# Substitutions in a helical minibinder against Immunity protein 53

The binder covers a mixed surface on Immunity protein 53 from Bacteroidota, where nonpolar side chains from strands, loops and a helix lie among acidic residues. It is an 89-residue minibinder that meets this surface with its second and third helices.

Target sequence: MKKITVKEPITGETLVLLGQPEDYNGSQGWRIITPEKDSFVMIEQDGTWQVVDDEIHPEIVEAIGKALRTYARYNSLS

Starting binder: MRERRRRREREEVRELLKEVEELEKELKEVKKKVKDEEKKYKIEKLIERLEEVIEILKSGGEEVVRRARFWFKFYMWWIREVLDRLLSQ

A model of the two together, with the target as the first chain:
Amino acid sequence: MKKITVKEPITGETLVLLGQPEDYNGSQGWRIITPEKDSFVMIEQDGTWQVVDDEIHPEIVEAIGKALRTYARYNSLS
Amino acid sequence: MRERRRRREREEVRELLKEVEELEKELKEVKKKVKDEEKKYKIEKLIERLEEVIEILKSGGEEVVRRARFWFKFYMWWIREVLDRLLSQ
């Protein structure tokens, strides 16, 4: 699992989420681990992040998606 | 089987609503005690988000909970983590 640093969009506070890269129907996705060991999958389509099979507040989805993109950028610069 | 699932989902809605309302009450109490105006403003915004969640739970009922129940639990955790970070400054 990977530690994903997310900037909370309302307060600017830094949160740490756990995520894992996961293939979803041929697309690169991310499984986000919730505190109760449940999870959900996020995918990026046409520059927009979405949650599979769920309705989630857009601001939060976008904040997590931005953090995932930042994580991928840093880990690809090695 | 269908009726038992619907009753269980209604119970989940009531329990989630209770949890969210308790968290909102906690935020309101913390806001009263915080002296920093910037922190007060940030807490007020978190309260506004919880009020949106409460409205969704009240108006959406079991159908919304069925599609997004873990999101509500995740969102409550998210709000609590933000609060903890604000208070630790």

All structures and effects on binding described here are computed, not measured in a laboratory. Each trial modifies the baseline, the best design up to that point.

## Trial 1: K42E

K42E, in helix 2, is predicted to be deleterious. Binder Lys42 lies against target Thr11, hydrogen-bonds to its backbone and forms a salt bridge with target Glu13. With glutamate, the model cannot place the binder reliably, plausibly because attraction to Glu13 becomes repulsion. Lys42 stays.

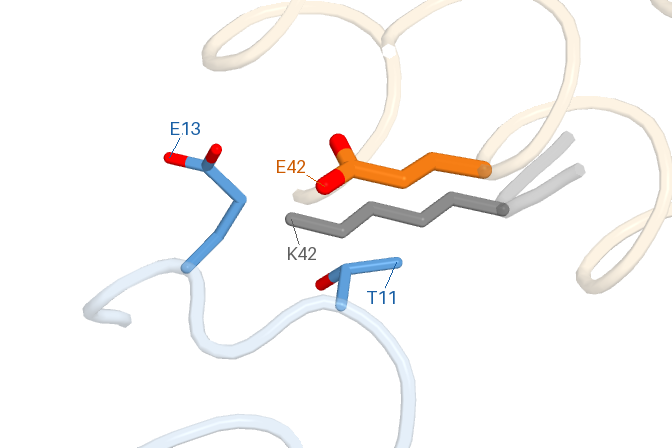
K42E beside target Thr11 and Glu13, with the old side chain gray, the new one orange and target residues blue. In every panel, a dashed line is a polar contact in that particular model; the text counts only contacts that most of the models share.

## Trial 2: F70K

F70K, in helix 3, gives a predicted gain. The phenylalanine rests on target Thr34, Asp38 and Phe40, whereas lysine forms a salt bridge with Asp38 and a hydrogen bond to the backbone of target Ser39. An amine probably suits this acidic spot better than a ring does. F70K enters the baseline.

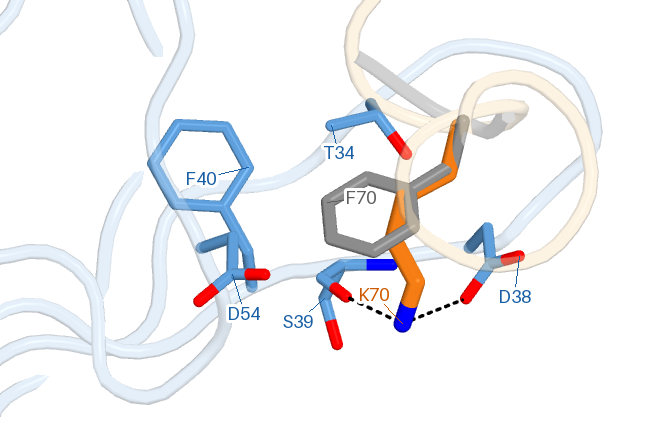
F70K with target Thr34, Asp38, Ser39, Phe40 and Asp54.

## Trial 3: V82I

V82I, in helix 3, is predicted to be neutral. Valine touches target Glu8, Thr11 and Leu15, and the larger isoleucine also reaches Glu13. The site seems to accept either branched side chain, and valine remains.

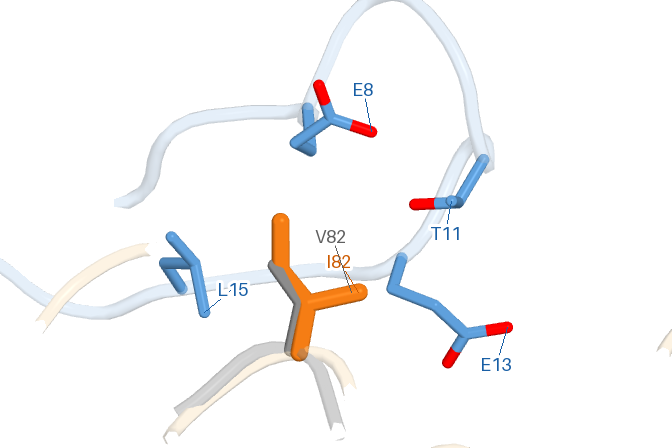
V82I with target Glu8, Thr11, Glu13 and Leu15.

## Trial 4: K73I and L86F

Together, K73I and L86F in helix 3 leave predicted binding about the same. Binder position 73 gives up a salt bridge with target Glu36 but lies against that residue and Pro35. Binder Phe86 adds target Thr11 to the leucine's contact with Glu13. New packing may offset the lost charge pair. Neither substitution is kept.

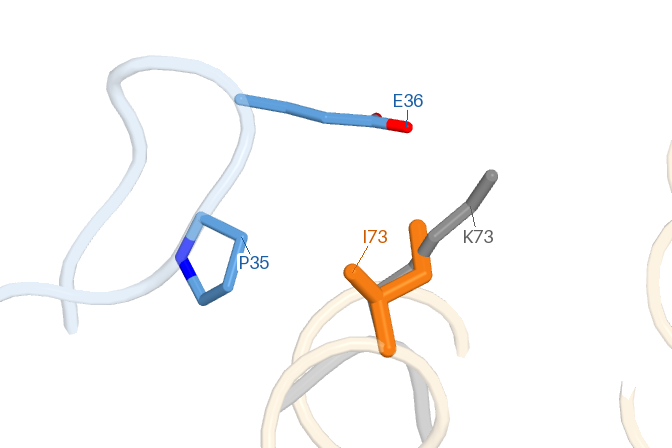
K73I with target Pro35 and Glu36.

## Trial 5: L46T and R85A

The calculation is indifferent to L46T in helix 2 combined with R85A in helix 3. Leucine leans on target Thr11, while threonine only grazes Ile10 and Thr11. Alanine keeps the arginine's contact with target Glu13 but loses its hydrogen bond to the Thr14 backbone, which appears dispensable here. The baseline stands.

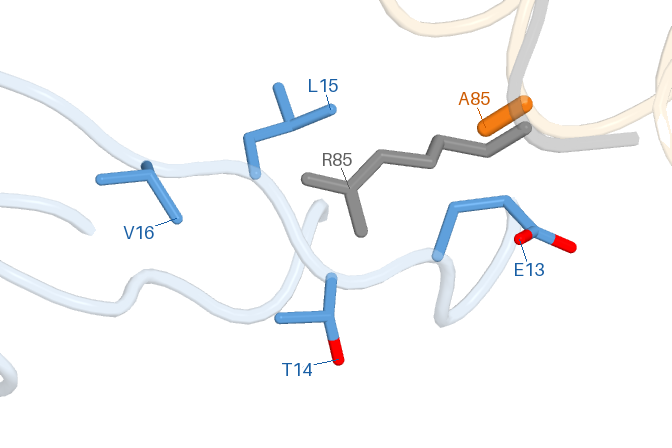
R85A with target Glu13, Thr14, Leu15 and Val16.

## Trial 6: I56E and E81L

With I56E in helix 2 and E81L in helix 3, the binder is more likely to bind, by the model. Its Ile56 brushes target His57, and the replacement has no stable partner. Its Leu81 lightly touches target Leu15 and Leu17, where glutamate skimmed only Leu15. Removing a charge beside these leucines may help, as may a new hydrogen bond from binder Arg49 to His57, but such slight direct contacts explain little. Both substitutions are carried forward.

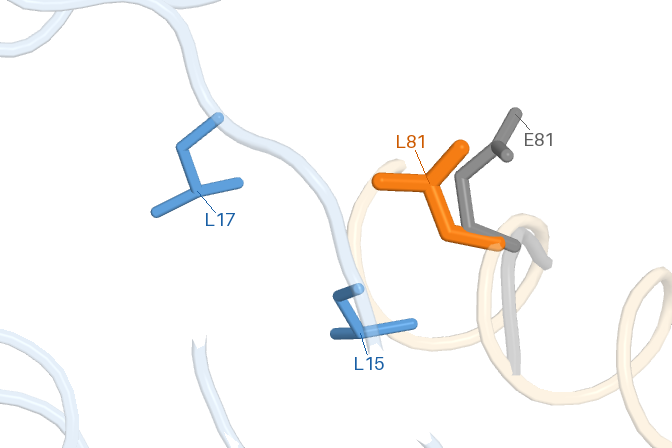
E81L with target Leu15 and Leu17.

## Trial 7: L86I

L86I, late in helix 3, brings no appreciable predicted change. Both isomers sit against target Glu13, suggesting that branching matters little here, although binder Tyr75 loses touch with target Ile60. Leucine is retained.

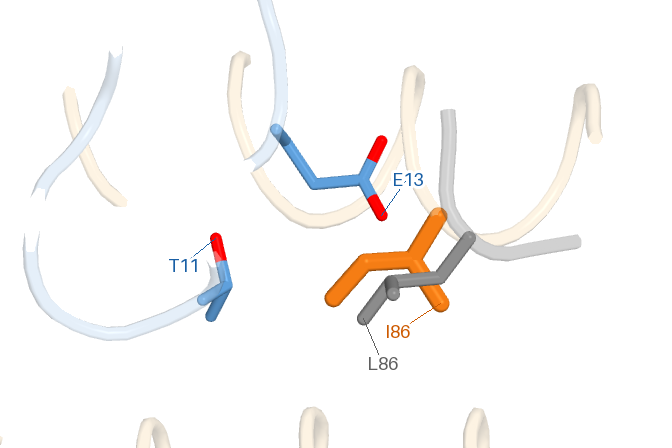
L86I with target Thr11 and Glu13.

## Trial 8: W71I

W71I, in helix 3, is disfavored by the calculation. Tryptophan spans target Ile56, His57 and Ile60, while isoleucine reaches only Glu55. Binder Lys70 also loses packing against target Asp38 and its hydrogen bond to Ser39. With these neighbors, the large ring seems to help seat the helix, and it stays.

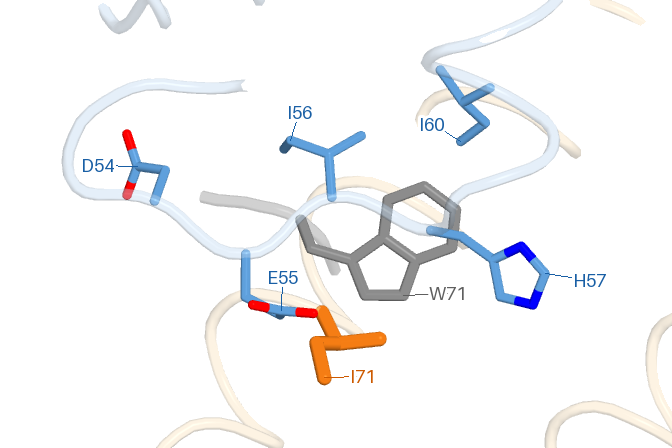
W71I with target Asp54, Glu55, Ile56, His57 and Ile60.

## Trial 9: L86K

L86K produces a predicted loss. The new helix 3 lysine keeps the leucine's contact with target Glu13 and adds a salt bridge, but binder Lys42 loses its own bridge to that residue. The lysines may compete for the same carboxylate. The substitution is dropped.

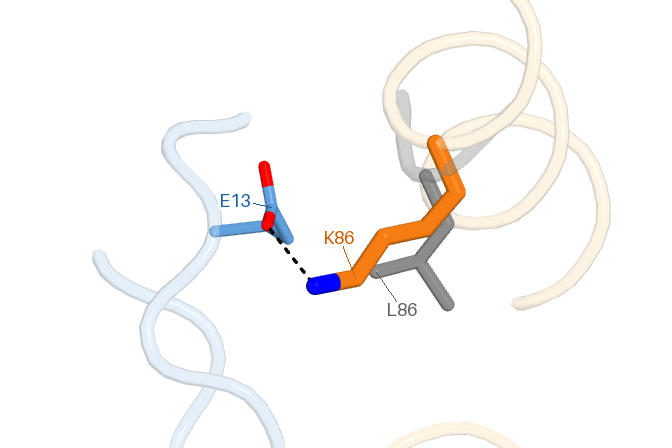
L86K with target Glu13.

## Trial 10: W71I, K73A, W77I and W78Y

W71I, K73A, W77I and W78Y, all in helix 3, cause a large predicted loss. Binder Ile71 makes a backbone hydrogen bond with target His57 but leaves Ile56 and Ile60, and Ala73 forfeits the salt bridge to target Glu36. Binder position 77 shifts from target Leu17 and Pro35 to Glu36, while Tyr78 no longer reaches target Leu17 or Ile64. Reduced nonpolar coverage is a likely cause, though no single substitution can be blamed. None is kept.

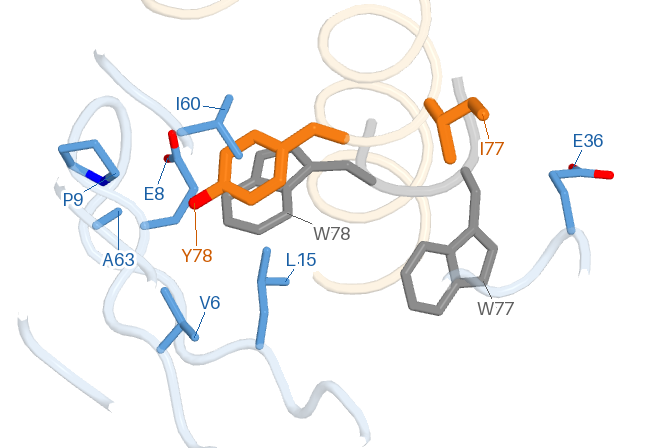
W78Y and W77I with target Val6, Glu8, Pro9, Leu15, Glu36, Ile60 and Ala63.

## Trial 11: R49M

R49M, in helix 2, makes the binder less likely to bind, by the model. Methionine preserves the contact with target Ile10 but loses the arginine's packing and hydrogen bond with His57. The site appears to want a polar, positive tip as well as a nonpolar stem. Arg49 remains.

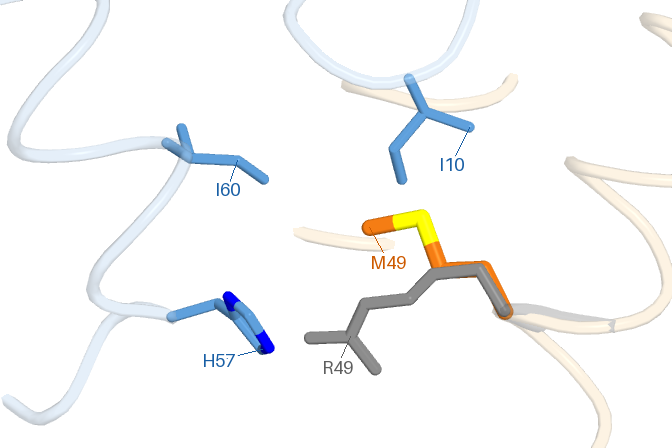
R49M with target Ile10, His57 and Ile60.

## Trial 12: R67A, K73E, F74L and L81E

The helix 3 set R67A, K73E, F74L and L81E is predicted to be strongly deleterious. Binder positions 67 and 73 lose their salt bridges to target Glu55 and Glu36. Binder Leu74 keeps target Thr34 and Phe40 but trades Ile60 for Ile56, and Glu81 retains only a faint contact with target Leu15. Making the binder more negative against an acidic surface probably contributes. The set is discarded.

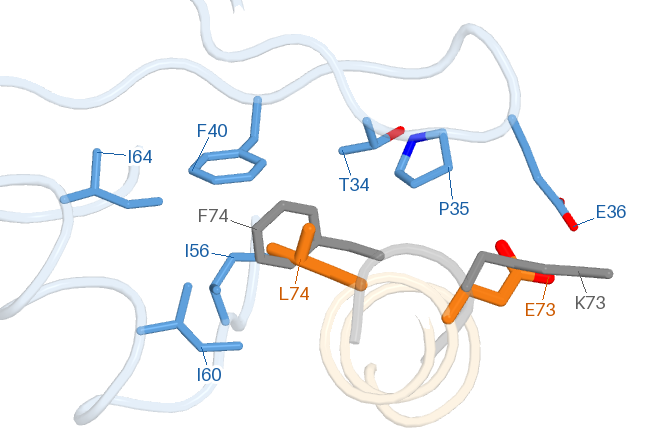
F74L and K73E with target Thr34, Pro35, Glu36, Phe40, Ile56, Ile60 and Ile64.

## Trial 13: F74S, V82I, R85K and L86I

The calculation favors F74S, V82I, R85K and L86I together in helix 3. Where phenylalanine covered target Thr34, Phe40 and Ile60, serine touches target Ile56 and hydrogen-bonds to the His57 backbone. Binder Ile82 narrows its contacts to target Glu8 and Leu15, Lys85 keeps the bond to target Thr14 and adds Leu15, and Ile86 stays on target Glu13.

V82I and L86I were each neutral on earlier baselines, which points toward F74S or R85K without isolating either. All four join the baseline.

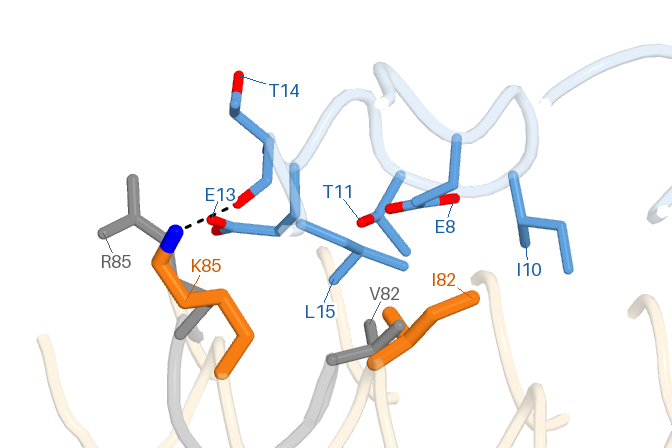
V82I and R85K with target Glu8, Ile10, Thr11, Glu13, Thr14 and Leu15.

## Trial 14: W71I

On this baseline, W71I is predicted to be beneficial. Tryptophan now lies along target Glu55, Ile56, His57 and Pro58. Isoleucine keeps Glu55 and His57, and binder Leu81 gains target Pro35. The reversal from trial 8 suggests that the intervening substitutions, perhaps nearby Ser74, reseat helix 3 so that a smaller side chain fits better. Ile71 is adopted.

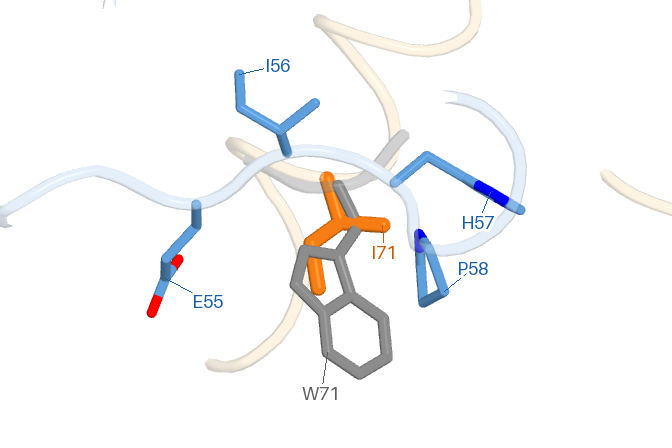
W71I with target Glu55, Ile56, His57 and Pro58.

## Trial 15: R8L and K45L

Predicted binding holds level with R8L in helix 1 and K45L in helix 2. Binder position 8 has no lasting target contact in either form. Leu45 settles against target Ile10 and Thr11, which lysine only skimmed, but binder Leu81 loses target Leu15, perhaps cancelling any benefit. Neither is retained.

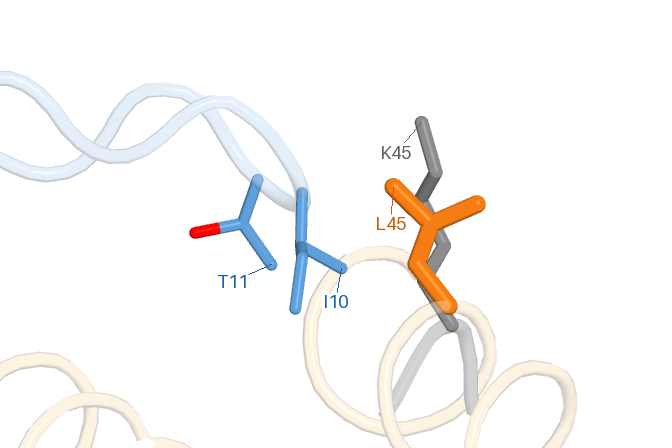
K45L with target Ile10 and Thr11.

## Trial 16: L46F, S74I, W77F and W78Y

L46F in helix 2, with S74I, W77F and W78Y in helix 3, gives a large predicted loss. In the baseline, binder Leu46 touches target Ile10 and Thr11, and Ser74 bonds to the target's His57 backbone. Binder Trp77 covers target Thr34, Pro35, Phe40 and Ile60, while Trp78 covers Glu8, Leu15, Ile60 and Ala63 and hydrogen-bonds to Glu59. The variant has no dependable modelled position. Crowding at 46 and 74, or smaller rings at 77 and 78, could be responsible. The baseline is unchanged.

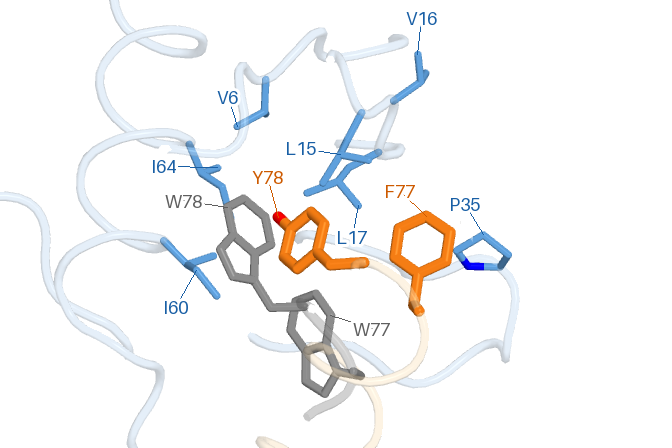
W78Y and W77F with target Val6, Leu15, Val16, Leu17, Pro35, Ile60 and Ile64.

## The resulting design

The best design is that of trial 14, carrying I56E, F70K, W71I, F74S, E81L, V82I, R85K and L86I. Its interface is modelled confidently, and it is predicted to be far more likely to bind than the start.

Final binder: MRERRRRREREEVRELLKEVEELEKELKEVKKKVKDEEKKYKIEKLIERLEEVIEELKSGGEEVVRRARKIFKSYMWWIRLILDKILSQ

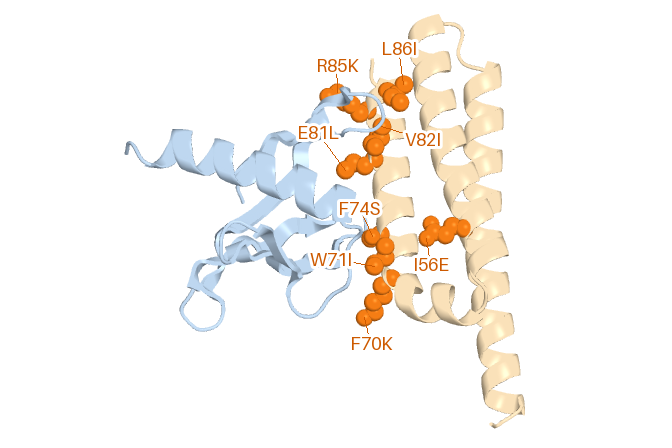
The final complex, with the target pale blue, the binder pale orange and side chains that differ from the start as orange spheres.

## What this target wants

The predictions favor a nonpolar center with positive residues around it. Binder Trp77 and Trp78 cover the patch around target Leu15, Pro35, Phe40 and Ile60. Both variants that replace them fare far worse, though each carries other substitutions. Aliphatic side chains suit binder positions 81, 82 and 86, along target Leu15 and Glu13.

At the rim, the model prefers binder Lys42 facing target Glu13, and Arg49 lying on target Ile10 with a final salt bridge to Glu59. Lysine is favored over phenylalanine at binder position 70, where it ends up against target Glu55. Near target His57, compact Ile71 is favored only in the later setting that includes Ser74.

The calculations discourage glutamate at binder position 42, methionine at 49, lysine at 86 and combinations that add negative charge toward this acidic face.